# Tuning a nanobody against a ribonuclease P protein

The target is the ribonuclease P protein component from Ahrensia.

Target sequence: MMRKRAEFLSARNGVRATAKALRCEAQIVGENRDHPRIGFTVTKKNGNAVKRNRIKRRMRAAIQSAKNLKMRDGNNYVFIAKPNALTVPFVTLQSDIADLIRKSHKRLDVRPAAHNAKPDV

Starting nanobody, numbered sequentially rather than by an antibody scheme: QVQLVESGGGSVQAGGSLRLSCAASGYTDDIFVMAWFRQAPGKGDERVAVINTIIGRTNYADSVKGRFTISQDNAKNTVYLQMNSLKPEDTALYYCASESFIPGGKYQTNWGQGTQVTVSS

The two are predicted to dock like this:
């Protein structure tokens, strides 16, 4: 890579999905990867640094404990905490993650033909 | 910042086995992938194994499939490379890498210094 690929989650190539305690921004990046990229965003409106780190660790653990999430190797997934993410039961985070992945894939899969005709870069 | 420290290298006869370790320390909560690379004298770098540390998915270079196994211990922030049926052509400096998600939709790569593996016939 000739320069740092700070991969930008662009709205033109991405979709958004929402669940009870989490949101997800998912994007197709390409076929040159053999693993998904997974990120977590917890903003200052979720609390102080200690609370934000705990939310992030809960989100990570929820993905790690899940099975058959069917994340795709060519995709980026950024999970974003809603304000209630600290206090919801752990099983809610687990179900939200599965729901967000399913919704994101559905939206990525029904893209208009014009998008398919112009990914020439 | 993430620091990566490899261990477990050494000398072994062809047909033998070694197990490498890569311990991550510092700010490890955003790591989503770790990998093993090797650099043999006079050759370029080769990624021999990769693991998505969140979902556990693995991939291998064709040159090591069936002989090498990457695994993780998330409680210790450590990945391992079990190397079996070693050949003289496996002789190389083995080093690990990690990739982390950072704010702004960006990604940061961190590299270890490496551990030498020497396989004699």
């Amino acid at each position: 890579m000739m320069r740092k690929r700070a991969e930008f989650l662009s709205a033109r190539n991405g979709v958004r999905a929402t669940a009870k305690a989490l949101r997800c921004e998912a994007q197709i990046v390409g076929e040159n990867r053999d693993h998904p990229r997974i990120g977590f965003t917890v903003t200052k409106k979720n609390g102080n640094a200690v609370k934000r780190n705990r939310i992030k660790r809960r989100m990570r653990a929820a993905i790690q404990s899940a099975k058959n999430l069917k994340m795709r190797d060519g995709n980026n997934y950024v999970f974003i905490a809603k304000p209630n993410a600290l206090t919801v039961p752990f099983v809610t985070l687990q179900s939200d993650i599965a729901d967000l992945i399913r919704k994101s894939h559905k939206r990525l899969d029904v893209r208009p033909a014009a998008h398919n005709a112009k990914p020439d870069v | 910042q993430v620091q990566l420290v490899e261990s477990g290298g050494g000398s072994v006869q062809a047909g033998g086995s070694l197990r490498l370790s890569c311990a991550a320390s510092g700010y490890t909560d955003d790591i989503f992938v770790m990998a093993w690379f090797r650099q043999a004298p006079g050759k370029g770098d080769e990624r021999v194994a990769v693991i998505n540390t969140i979902i556990g998915r693995t991939n291998y270079a064709d040159s090591v499939k069936g002989r090498f196994t990457i695994s993780q211990d998330n409680a210790k922030n450590t990945v391992y490379l079990q190397m079996n049926s070693l050949k003289p052509e496996d002789t190389a400096l083995y080093y690990c890498a990690s990739e982390s998600f950072i704010p702004g939709g960006k990604y940061q790569t961190n590299w270890g210094q490496g551990t030498q593996v020497t396989v004699s016939s």

All structures and binding outcomes here are computed, and none is measured.

## Step 1: D29A

Asp29, in the binder's CDR1, rests against target Arg57 and hydrogen-bonds to Arg60 through its backbone. Alanine is predicted to be tolerated. The Arg57 contact goes, but the backbone bond survives and binder Phe32 reaches target Ile38, so the aspartate side chain appears dispensable. The starting design remains the current lead.

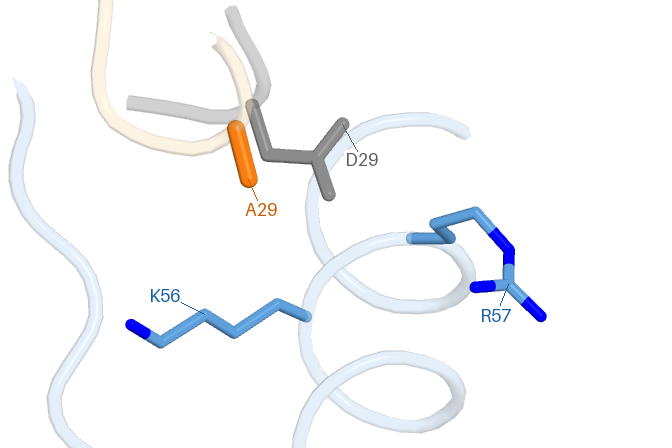
D29A near target Lys56 and Arg57, with the old side chain gray, the new one orange and target residues blue. These views use one predicted model apiece and draw its polar contacts as dashes; the description keeps to bonds found in a majority of the models.

## Step 2: N52L/G104F

Asn52 in CDR2 hydrogen-bonds to the backbone of target Pro36, while Gly104 in CDR3 has no lasting target contact. Predicted affinity falls, and the pair is dropped. Leu52 touches His35 and Pro36 but cannot make the hydrogen bond, and binder Val33, Ile55 and Arg57 lose contacts. Phe104 finds no partner. The missing bond is a plausible cause, though either mutation could contribute.

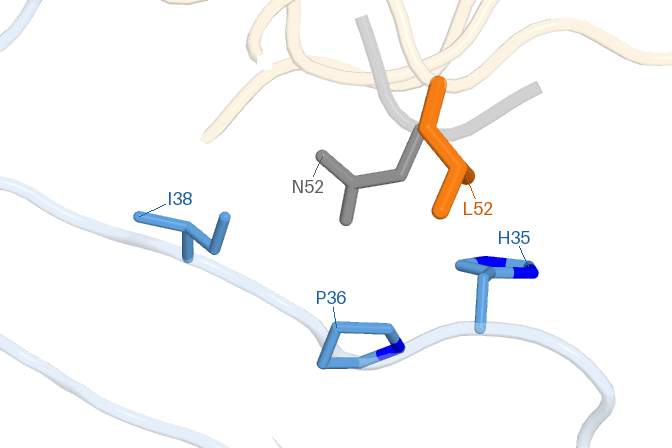
N52L beside target His35, Pro36 and Ile38.

## Step 3: F32R/F101S

Phe32 in CDR1 lies against target Arg37, and Phe101 in CDR3 covers the strand residues Gly39 and Val78. The variant is predicted to bind more weakly and is set aside. The pose shifts, Arg32 puts a positive charge beside Arg37, and Ser101 only grazes the strand. Charge repulsion and lost nonpolar cover may together outweigh the new contacts formed elsewhere.

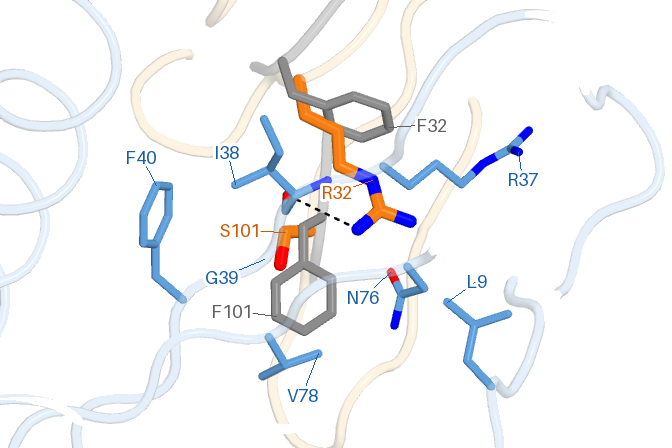
F32R/F101S with target Arg37, Ile38, Gly39, Phe40 and Val78.

## Step 4: I54T

Ile54 in CDR2 sits among target Ile38 and Phe40, on a strand, and Arg60 and Ile63, on a helix. Predicted affinity falls sharply, so isoleucine stays. With threonine, the complex cannot be modelled reliably. A smaller side chain bearing a hydroxyl probably fills this largely hydrophobic pocket poorly.

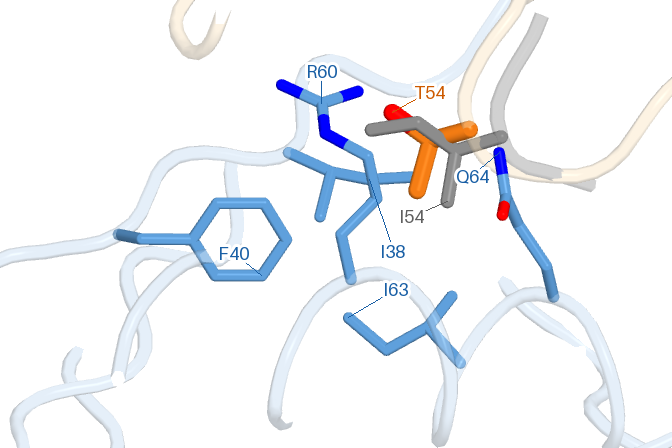
I54T among target Ile38, Phe40, Arg60 and Ile63.

## Step 5: D30L

Asp30 in CDR1 forms a salt bridge with Lys56 on the target helix. Leucine is predicted to be damaging and is not kept. It merely brushes Phe40 and Arg60, and binder Arg57 loses its hydrogen bond to the Met71 backbone. A charge pair seems to have been traded for very little packing.

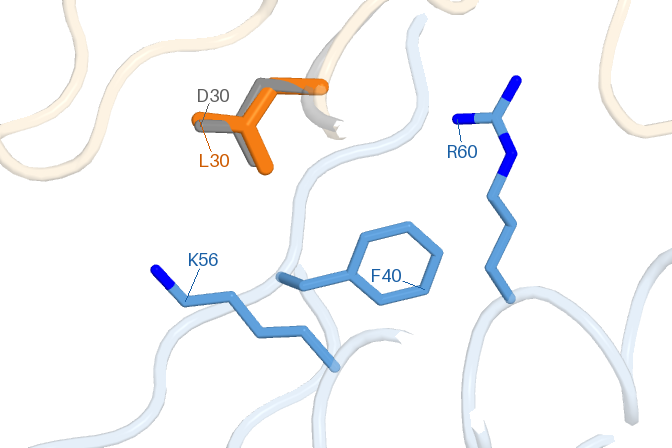
D30L near target Phe40, Lys56 and Arg60.

## Step 6: K106T

Lys106 in CDR3 makes no sustained contact with the target. Predicted affinity is essentially unchanged with threonine, and the current lead stands. Thr106 also stays clear of the target, which likely explains why removing the charge matters little.

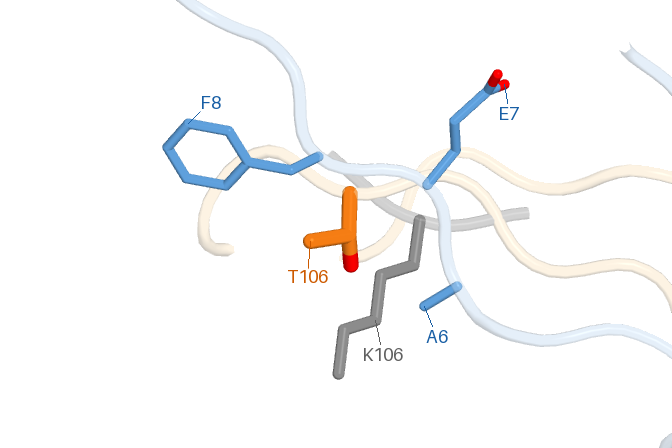
K106T with target Ala6, Glu7 and Phe8.

## Step 7: I54Q

Glutamine now replaces Ile54, the binder residue nestled against target Ile38, Phe40, Arg60 and Ile63. This variant is predicted to bind far more weakly and is discarded. Again no dependable pose emerges. Glutamine is longer than threonine but also polar, suggesting that the pocket needs hydrophobic character as well as bulk.

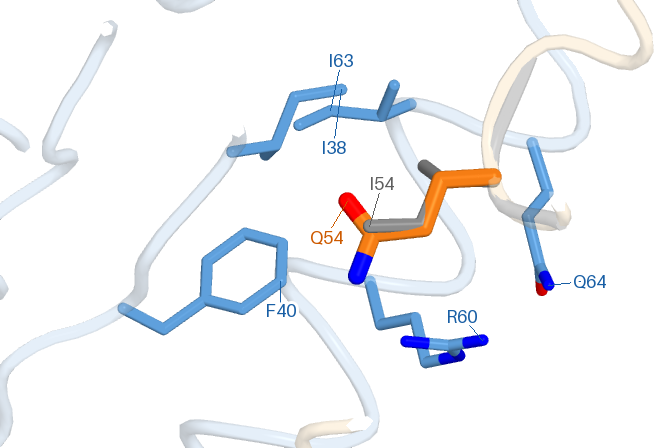
I54Q laid onto the earlier design's pose, with target Ile38, Phe40, Arg60 and Ile63.

## Step 8: N59L/F101V

Asn59 in CDR2 touches target Asp34 and hydrogen-bonds to its backbone, while Phe101 covers Gly39 and Val78. Predicted affinity falls steeply, leaving the current lead in place. The nanobody adopts a different pose, with Leu59 against His35 and Val101 reaching only Val78. Losing a polar bond and an aromatic ring together may unseat it, but their effects cannot be separated.

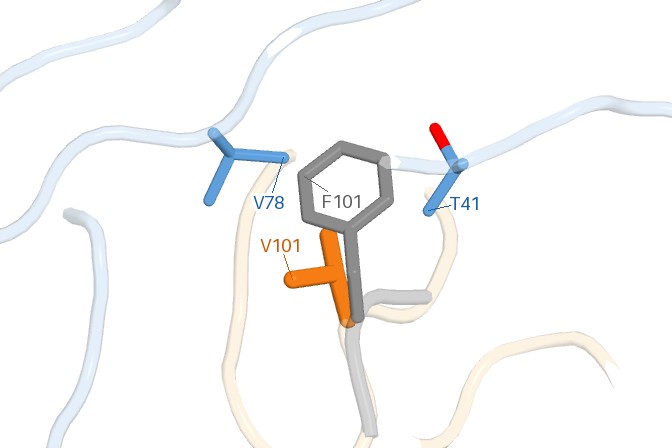
F101V near target Thr41 and Val78, with the old binder laid onto the new pose.

## Step 9: R57L/N59P

Binder Arg57 in CDR2 forms a salt bridge with target Asp73 and hydrogen-bonds to the Met71 backbone. Nearby, Asn59 bonds to the Asp34 backbone. The pair is predicted to be damaging and is not adopted. Leu57 meets His35 and Pro59 still touches Asp34, but those polar links are gone. Nonpolar contact is apparently a poor substitute along these charged target loops.

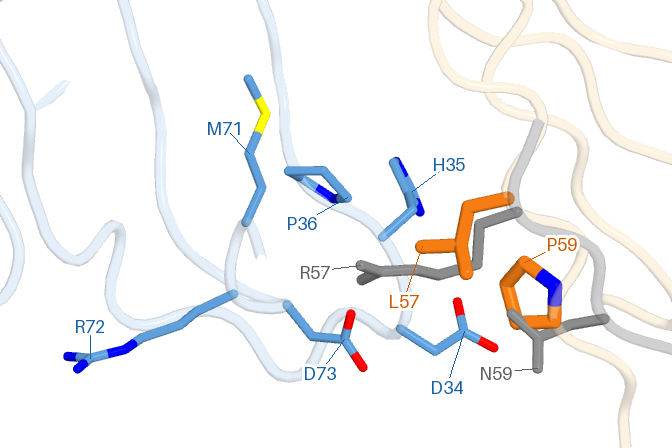
R57L/N59P with target Asp34, His35, Met71 and Asp73.

## Step 10: E99L

Glu99 in CDR3 forms a salt bridge with target Arg37. With leucine, predicted affinity falls, so glutamate is retained. Leu99 makes only glancing contact with His35 and Arg37, probably too little to replace the charge pairing.

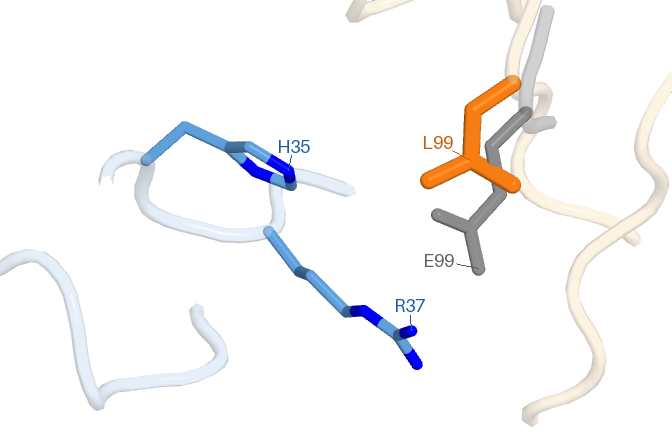
E99L beside target His35 and Arg37.

## Step 11: P103S/G105F

In CDR3, Pro103 has no regular target partner, and Gly105 only skims target Ala6. The variant is predicted to bind more tightly and becomes the current lead. Phe105 spreads across the strand residues Glu25, Ala26, Gln27, Asn76 and Val78, and binder Tyr107 now nestles against Asn76. The added ring is the likeliest explanation, although Ser103, still away from the target, could help by changing the loop's shape.

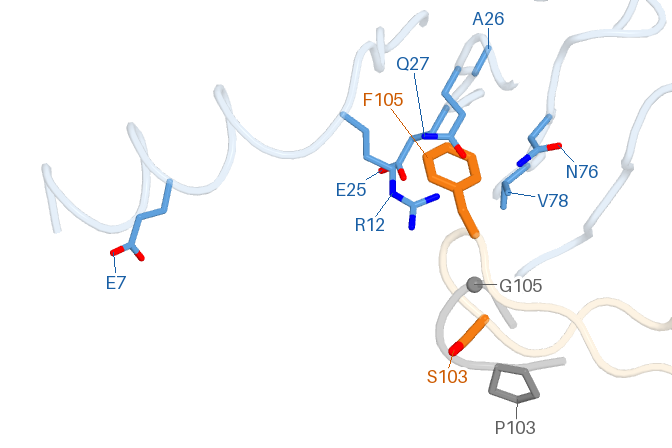
P103S/G105F with target Glu25, Ala26, Gln27, Asn76 and Val78.

## Step 12: N52H

Binder Asn52 hydrogen-bonds to the backbone of target Pro36. Histidine is predicted to be advantageous and is carried forward. His52 keeps that bond and lays its ring against Pro36 and Ile38, although binder Arg57 loses its bond to Met71. Unlike the leucine in step 2, histidine offers both packing and hydrogen bonding, which may be why it fits.

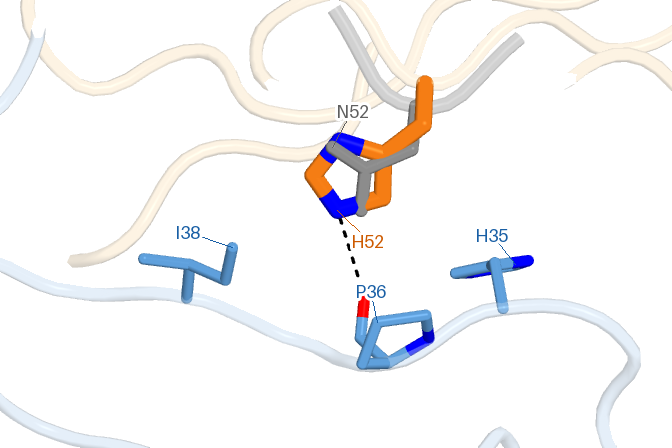
N52H beside target His35, Pro36 and Ile38.

## Step 13: Y107F

In the current lead, Tyr107 in CDR3 rests against target Arg37 and Asn76. Predicted affinity rises with phenylalanine, and the mutation is kept. Phe107 touches the same residues, so the contacts do not explain the gain. Possibly the hydroxyl costs more to bury than it returns.

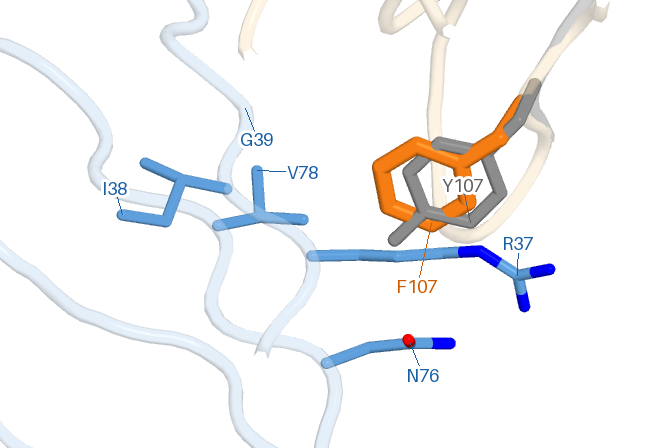
Y107F with target Arg37, Asn76 and Val78.

## Step 14: F32V

Binder Phe32 still lies against target Arg37. The valine variant is predicted to bind more weakly, so the current lead is unchanged. Val32 scarcely reaches Ile38, and its neighbors rearrange: binder Glu99 loses a hydrogen bond to His35, and Phe107 trades Asn76 for Ile38. An aromatic face probably suits the arginine better than a short branched side chain.

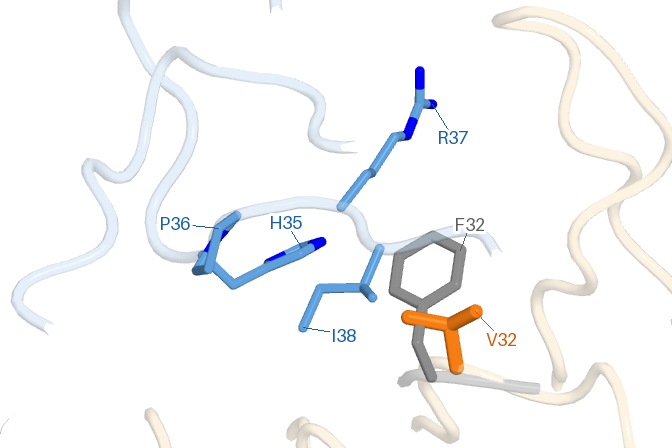
F32V with target His35, Arg37 and Ile38.

## Step 15: E99P/F107Y

Binder Glu99 pairs with target Arg37 and hydrogen-bonds to His35, while Phe107 touches Arg37 and Asn76. Predicted affinity falls, and neither mutation is kept. In a shifted pose, Pro99 meets target Val121 and Tyr107 hydrogen-bonds to Glu7 and Arg37, while binder Phe101 leaves Phe40. Steps 10 and 13 suggest that removing the glutamate and restoring the hydroxyl could both contribute.

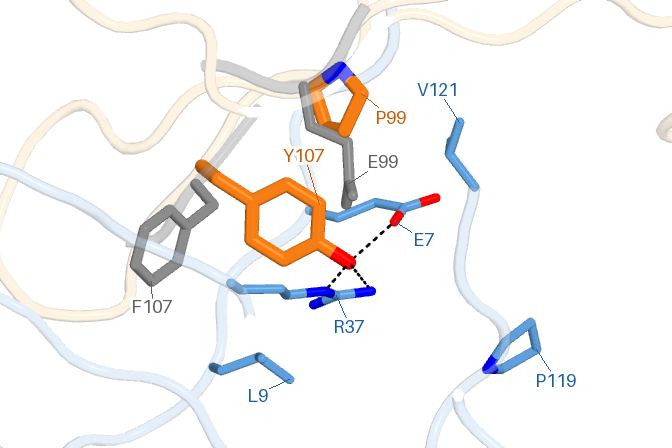
E99P/F107Y with target Glu7, Leu9, Arg37 and Val121, with the old binder laid onto the new pose.

## The resulting design

The best design carries N52H/P103S/G105F/Y107F. It is predicted to bind far more tightly than the starting nanobody, and its interface is modelled with confidence.

Final sequence: QVQLVESGGGSVQAGGSLRLSCAASGYTDDIFVMAWFRQAPGKGDERVAVIHTIIGRTNYADSVKGRFTISQDNAKNTVYLQMNSLKPEDTALYYCASESFISGFKFQTNWGQGTQVTVSS

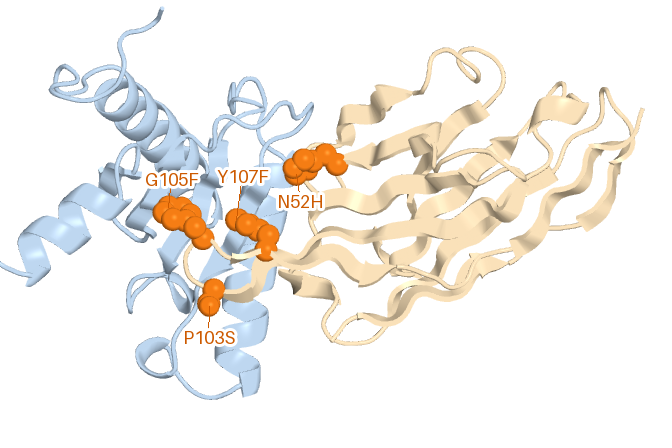
The final complex, with the target pale blue, the binder pale orange and side chains that differ from the start as orange spheres.

## What this target wants

The predictions favor a hydrophobic anchor at binder position 54, where isoleucine fills the pocket formed by target Ile38, Phe40, Arg60 and Ile63. Beside it, they favor histidine at 52, which combines a bond to the Pro36 backbone with ring packing.

Along the target's strands, the favored design uses phenylalanines: binder 32 and 107 against Arg37, 101 over Gly39, Phe40 and Val78, and 105 across Glu25 to Gln27. The evidence for 101 and 105 comes only from paired mutations, with Ser103 accompanying Phe105.

Around these, the predictions favor complementary charges: binder Asp30 with target Lys56, and Glu99 with Arg37. Binder Arg57 and Asn59, facing Asp73 and Asp34, also seem worth keeping polar. Positions 29 and 106 appear more forgiving.

The changes to avoid, on these predictions, are polar residues at 54, smaller side chains in place of the interface aromatics, nonpolar replacements for salt bridges, and probably a positive charge next to target Arg37.